A glutamate on a helix of the target, a MoaD/ThiS family protein from Nitrospirota, lay against a run of residues in the CDR2 loop of a designed nanobody. The structures and binding outcomes described here were all predicted by computation, and none was measured.

Target sequence: MVKILIFGLALREAVEDPEVEITLENATTIRQLLEDFPHHFQGLMPFLHANELMLTINQKISTLDAPVKNGDTLKITHQGGDHHADGAMWQNP

Starting nanobody: QVQLVESGGGMVQPGGSLRLSCAASGFPISYYLMSWVRRAPGKGPEWVSTIRFLSDRTSYADSVKGRFTISRDNAKNTLYLQMNSLKPEDTALYYCARVDYRGGKPYFSHWGQGTQVTVSS

Predicted starting complex, target first:
Amino acid sequence: MVKILIFGLALREAVEDPEVEITLENATTIRQLLEDFPHHFQGLMPFLHANELMLTINQKISTLDAPVKNGDTLKITHQGGDHHADGAMWQNP
Amino acid sequence: QVQLVESGGGMVQPGGSLRLSCAASGFPISYYLMSWVRRAPGKGPEWVSTIRFLSDRTSYADSVKGRFTISRDNAKNTLYLQMNSLKPEDTALYYCARVDYRGGKPYFSHWGQGTQVTVSS
């Protein structure tokens, strides 16, 4: 299974459950994971489009196109503010 | 205020093509799964197609696979359905719909008024 942990007050208020466990049938990407389980992640879309999310897989900064497999931990954290930062969210244009 | 307005319907002969449009306002379509749904005369709603919100991945009902193509333009906030090789059984009122979730379950939260497609010889 993949463990998804959502941090930050604003993000935790935007989702029903800030700690999610999902068993994948096949390896996927962060992008596909967010799209395949919209009941968990749809509430994060305003923050994603505002570049306010930082994504890590197993403590490594990642992009939406990063691979995800069973056994991984995905952390989604709030980067507060409207400015661009070097990091996972912006490595993906 | 969320609003969806479908257009592009009309009468066409079997084998013809039509392109439907859905202008969305009050929300960005890039935040939601968006679907086309149709209702034939005397029948309940039938799901046609859905497009993902972070990619252009799509899904289709078996009855339309290979003939219909869903797409979107996020900059114009508009959803499209290209319908090729139309058949009489495609005759229906076509709606675009926004998918929302409540208690983990999907439902169509908003619909337009629909646009009529009539396929007859």
């Amino acid at each position: 299974m993949v463990k998804i942990l959502i941090f930050g007050l604003a993000l935790r208020e935007a989702v029903e459950d800030p700690e999610v466990e999902i068993t994948l049938e096949n390896a996927t990407t962060i992008r596909q994971l967010l799209e395949d389980f919209p009941h968990h992640f749809q509430g994060l879309m305003p923050f994603l489009h505002a570049n306010e999310l930082m994504l890590t897989i197993n403590q490594k900064i990642s992009t939406l196109d990063a691979p995800v497999k069973n056994g991984d931990t995905l952390k989604i954290t709030h980067q507060g503010g409207d400015h661009h930062a070097d990091g996972a969210m912006w490595q993906n244009p | 205020q969320v609003q969806l307005v479908e257009s592009g319907g009309g009468m066409v002969q079997p084998g013809g093509s039509l392109r439907l449009s859905c202008a969305a306002s009050g929300f960005p379509i890039s935040y939601y799964l968006m679907s086309w749904v149709r209702r034939a005369p005397g029948k309940g709603p039938e799901w046609v197609s859905t497009i993902r919100f972070l990619s252009d991945r799509t899904s289709y009902a078996d009855s339309v696979k290979g003939r219909f193509t869903i797409s979107r333009d996020n900059a114009k906030n508009t959803l499209y359905l290209q319908m090729n090789s139309l058949k009489p059984e495609d005759t229906a009122l076509y709606y675009c719909a926004r998918v929302d979730y409540r208690g983990g379950k999907p439902y169509f939260s908003h619909w337009g008024q629909g646009t009529q497609v009539t396929v007859s010889s």

With each chain numbered sequentially, rather than by an antibody scheme, that glutamate was E35. Binder residues R52, F53, L54 and S55 gathered around it, while CDR1 lay along the target's Q42, M45, P46 and H49, and CDR3 reached its P38 and H39. Each mutant was made from, and compared with, the best design so far, called the template.

The first change, Y101→F in CDR3, was predicted to strengthen binding greatly. The ring kept its packing against target P38 and H39 and added Q42. That glutamine also gained a backbone hydrogen bond with binder L33 and contact with binder F53, while the binder's G103 formed a backbone hydrogen bond with target E16. Removing the hydroxyl probably let the ring and neighbouring loops settle more closely. This mutant became the template.

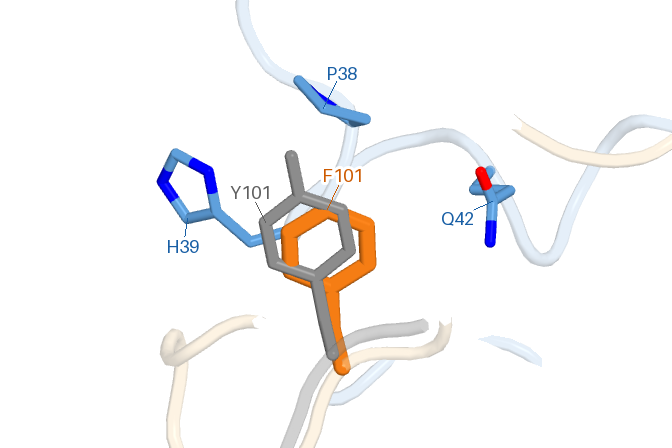
Y101→F, with the old side chain in gray, the new one in orange, and target P38, H39 and Q42 in blue. In every panel, a dashed line is a polar contact in that particular model; the description keeps to bonds found in a majority of the models.

The CDR2 mutant L54→Y was inferior by the score. Leucine had nestled among target R31, L34, E35, M45 and L48. Tyrosine hydrogen-bonded to R31 and reached target L64, but gave up L34 and M45, and a salt bridge from binder R57 to target E35 disappeared. The long, flat ring seemed to fit this partly nonpolar patch less well than branched leucine.

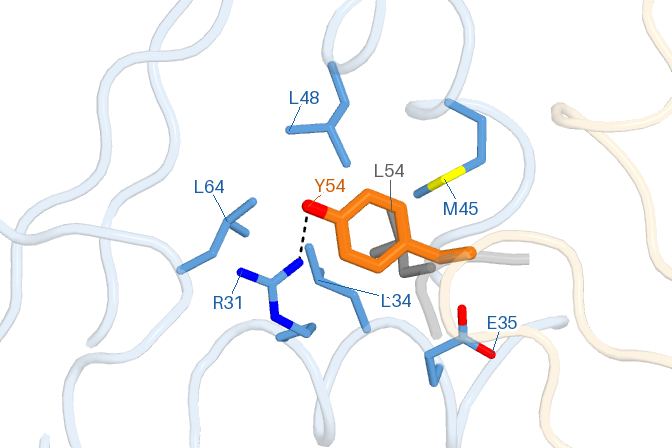
L54→Y among target R31, L34, E35, M45, L48 and L64.

Together, L33→D in CDR1 and the reversion F101→Y were predicted to impair binding severely. Leucine had rested on target P38 and made a backbone hydrogen bond with Q42, whereas aspartate only grazed Q42. The binder's rings at 53 and 101 also lost that glutamine. Since tyrosine at 101 had already fared far worse than phenylalanine, the aspartate's share was uncertain.

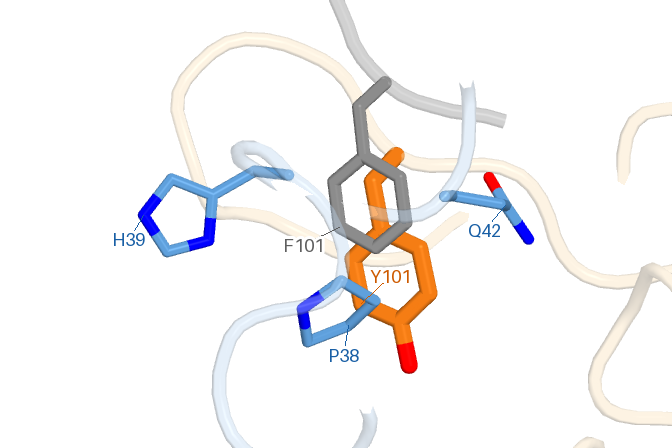
F101→Y beside target P38, H39 and Q42.

S55→H in CDR2 was predicted to weaken binding. Histidine preserved serine's side-chain and backbone hydrogen bonds to target E35 and added packing against R31, Q32 and E35. The contacts alone did not explain the decline, although a bulky ring may have been awkward so close to the helix.

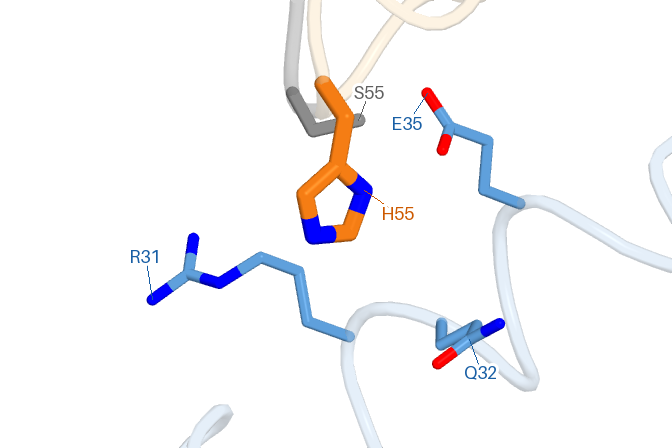
S55→H beside target R31, Q32 and E35.

With Y32→F in CDR1, predicted binding was essentially unchanged. Either ring leaned on target Q42, suggesting that the hydroxyl contributed little. The template kept its tyrosine.

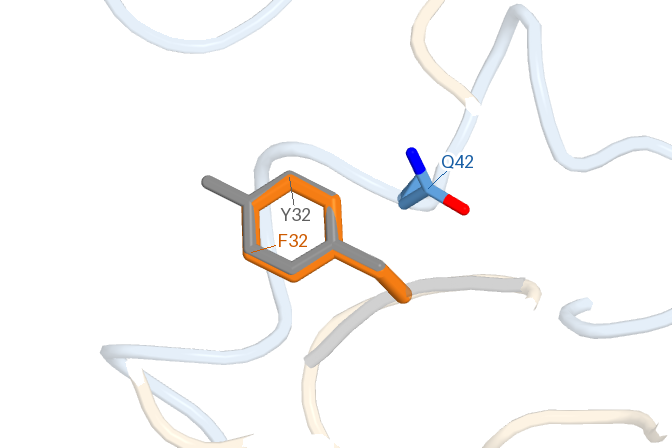
Y32→F next to target Q42.

The neighbouring change Y31→D came out about level by the score. Tyrosine had covered target M45, P46 and H49; aspartate still touched M45 and P46 and hydrogen-bonded to H49. Binder R52 also gained a hydrogen bond to the backbone of target E35 and a salt bridge with D36. Polar interactions may have compensated for the missing ring, but the change was not carried forward.

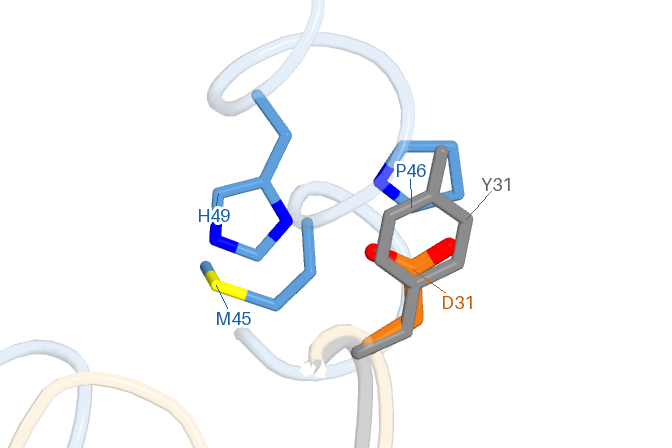
Y31→D against target M45, P46 and H49.

A mutant combining Y32→L and S55→I was far inferior by the score. Leucine still met target Q42. Isoleucine lay against target R31, Q32 and E35 and retained the backbone hydrogen bond, but had no hydroxyl to offer the E35 carboxylate, which also lost its salt bridge with binder R57. Depriving that charge of partners was a plausible cost, though neither change was tested alone.

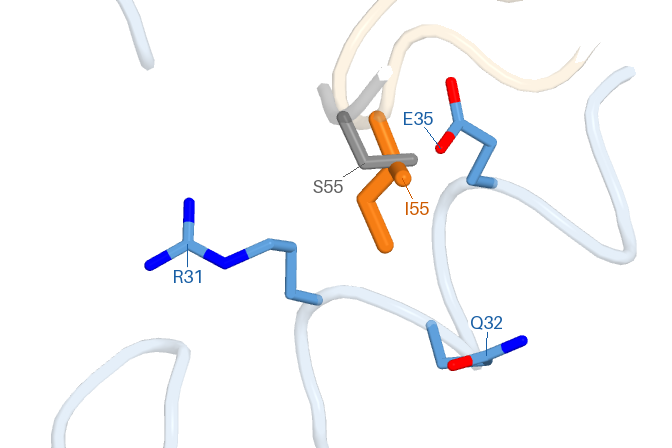
S55→I beside target R31, Q32 and E35.

On its own, L33→E was predicted to weaken binding sharply. Glutamate only brushed target E35, P38 and Q42, without leucine's packing on P38 or its backbone bond to Q42. Binder F53 lost Q42 as well, and binder G103 and G104 lost their backbone bonds to target E16. A carboxylate probably suited neither the nonpolar proline ring nor the like charge of nearby E35.

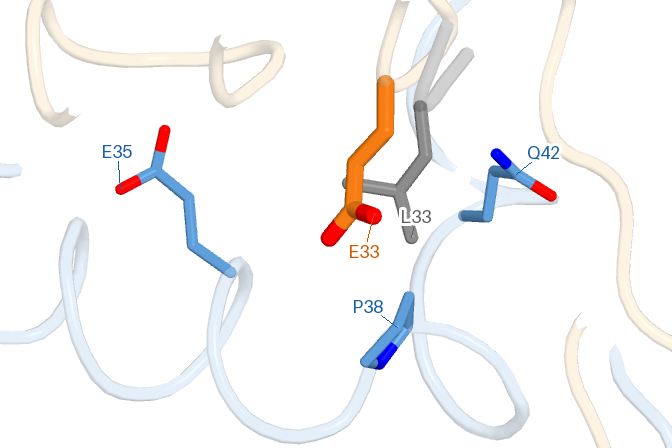
L33→E near target E35, P38 and Q42.

L33→N, an uncharged replacement at the same position, proved far inferior by the score. The nanobody could not be placed reliably on the target, so no new contacts could be read. Taken with the glutamate result, this suggested that the loss of leucine's nonpolar surface against target P38 mattered even when no charge was introduced.

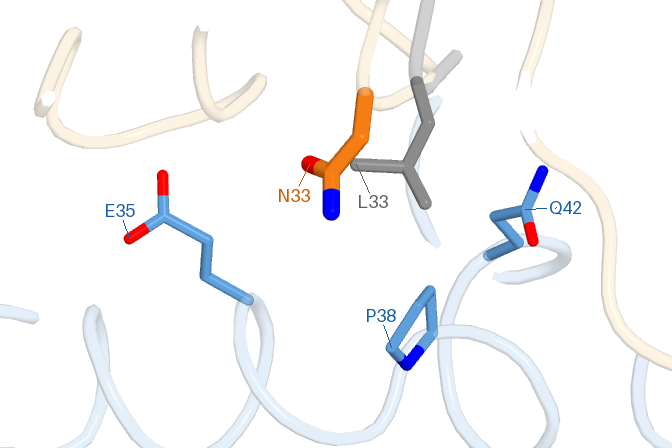
L33→N with target E35, P38 and Q42.

The CDR1 change Y32→D was predicted to impair binding greatly. Tyrosine had lain against target Q42, but the mutant yielded no trustworthy binding geometry. Because phenylalanine had been tolerated here, the likely trouble was the exchange of a broad ring for a short, charged group.

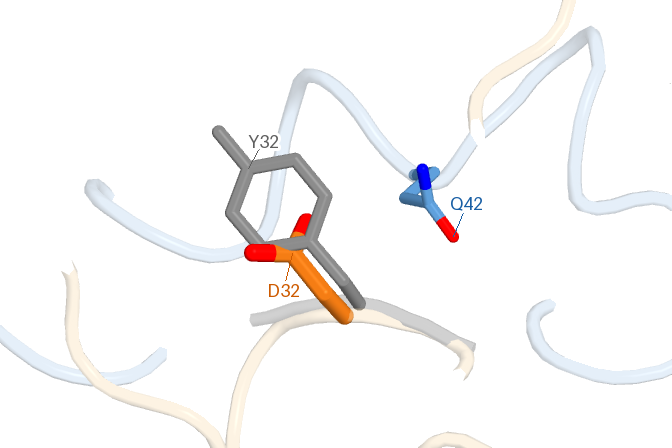
Y32→D near target Q42, with the mutant laid onto the template's pose.

Pairing F53→N in CDR2 with F101→W in CDR3 gave a mutant far inferior by the score. F53 had spanned target E35, P38, Q42 and M45, whereas asparagine scarcely reached E35 and M45. Tryptophan held target P38 and H39 but not Q42, which also lost its backbone bonds with binder L33 and V99. Either change could have unsettled the fit around that glutamine.

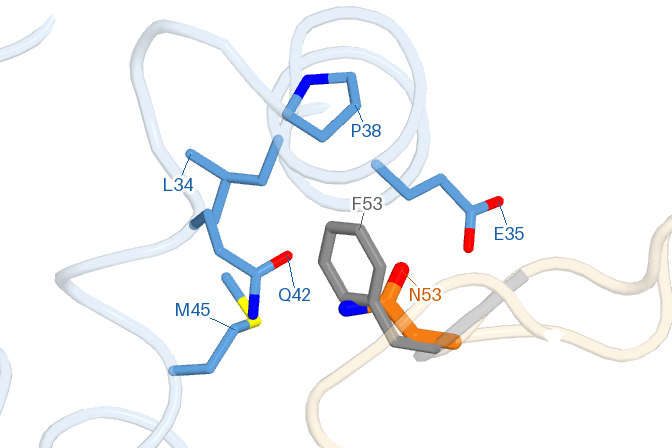
F53→N facing target L34, E35, P38, Q42 and M45.

T58→A in CDR2 was predicted to improve binding. Neither threonine nor alanine made persistent contact with the target, so the contacts offered no explanation; an indirect effect on the loop's shape was possible. The mutant became the template, now carrying both A58 and F101.

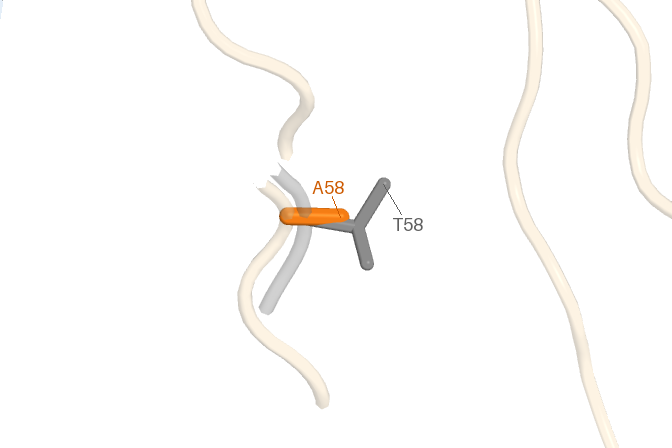
T58→A, with no target residue close enough to be drawn.

Introducing S30→W into CDR1 made no appreciable difference to predicted binding. A backbone hydrogen bond with target H49 gave way to packing against the same histidine, apparently an even trade. Serine stayed in the template.

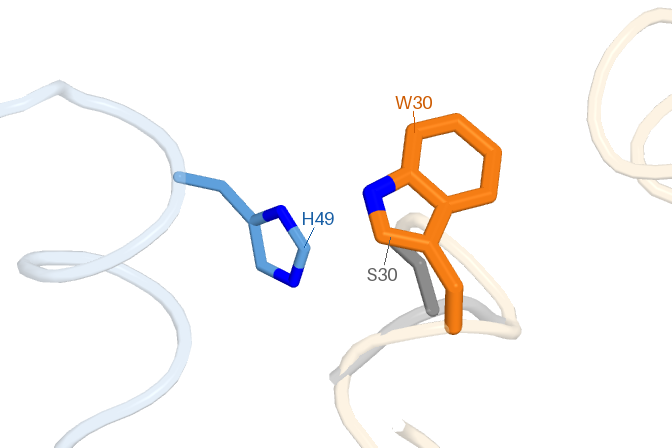
S30→W next to target H49.

The combination of L54→D in CDR2 and D100→L in CDR3 was predicted to weaken binding drastically. No dependable arrangement of the complex emerged. In the template, L54 had contacted the target's nonpolar L34, M45 and L48, while D100 had only skimmed target Q42. Putting a charge into that nonpolar patch was the more obvious suspect, but the two effects could not be separated.

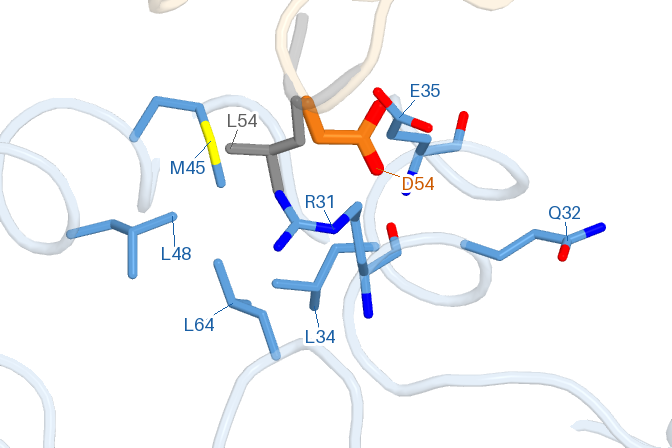
L54→D laid onto the template's pose, among target R31, Q32, L34, E35, M45, L48 and L64.

By the score, F101→L was far inferior to the template. Leucine retained target P38 and H39 but lost Q42. Binder Y31 gained a backbone bond to that glutamine, yet binder L33 lost its own, F53 no longer packed there, and L54 slipped from target R31. Nonpolar character alone appeared insufficient at 101, where the reach and flat face of phenylalanine probably mattered.

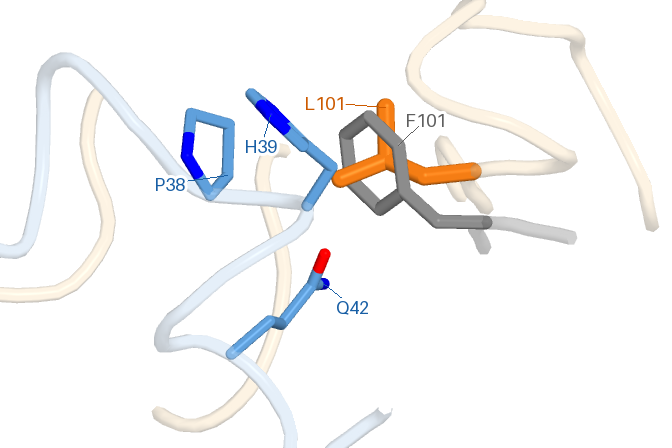
F101→L beside target P38, H39 and Q42.

The adjacent CDR2 changes R52→K and F53→Y were predicted to strengthen binding. Lysine preserved arginine's packing on target E35 and its salt bridge with D36, and added a hydrogen bond to the E35 backbone. Tyrosine kept the ring's contacts with target L34, E35, P38, Q42 and M45, trading a backbone bond with E35 for a hydrogen bond to the backbone of L34. Binder R57 also gained packing on E35. The pair seemed to add polar anchoring without sacrificing fit, though neither change could be credited alone. Both were kept.

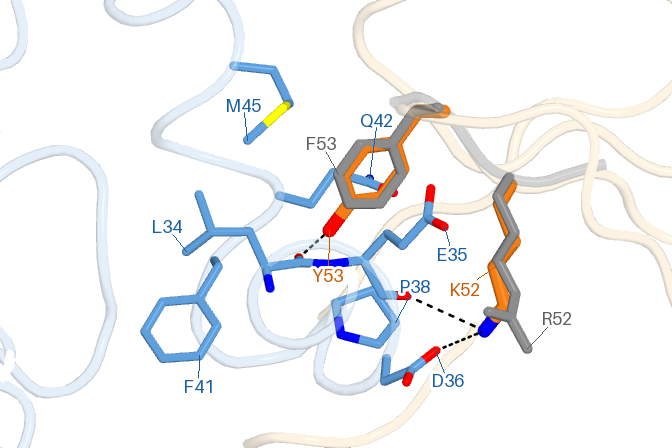
R52→K and F53→Y with target L34, E35, D36, P38, F41, Q42 and M45.

That mutant was the best design overall. It carried R52→K, F53→Y, T58→A and Y101→F, was far superior to the starting nanobody by the score, and had a confidently predicted interface.

Final nanobody: QVQLVESGGGMVQPGGSLRLSCAASGFPISYYLMSWVRRAPGKGPEWVSTIKYLSDRASYADSVKGRFTISRDNAKNTLYLQMNSLKPEDTALYYCARVDFRGGKPYFSHWGQGTQVTVSS

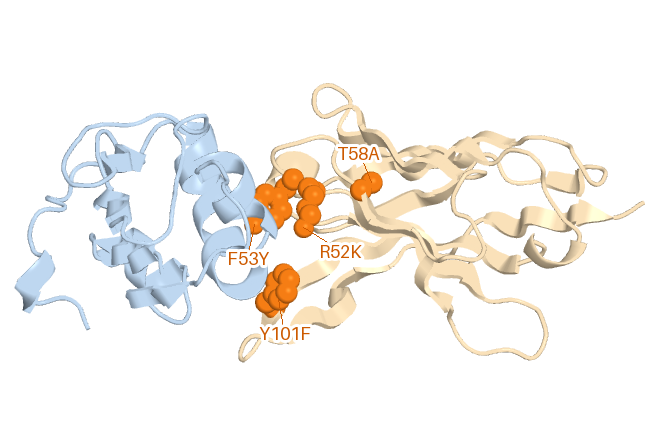
The whole final complex, with the target in pale blue, the binder in pale orange, and side chains that differ from the start as orange spheres.

Against this target, the predictions favored closely fitted nonpolar side chains bordered by polar partners for the acidic residues. Around target P38 and Q42, they preferred phenylalanine at binder position 101, leucine at 33, and aromatic rings at 32 and 53, the latter best as tyrosine alongside lysine at 52. Leucine at binder position 54 suited the patch formed by target L34, M45 and L48. Target E35 and D36 were met by positive side chains at binder positions 52 and 57, with a small serine at 55 hydrogen-bonding to E35. Backbone bonds from CDR3 to target Q42 and E16 extended the interface, and alanine was preferred at binder position 58 without steady contact.

Binder positions 30 and 31 each tolerated a very different side chain. The predictions disfavored polar or acidic replacements at 33, aspartate at 32, bulkier residues at 54 and 55, and tyrosine or leucine at 101. Added contacts did not guarantee better predicted binding, and the losses often coincided with a disturbed fit around target E35 or Q42.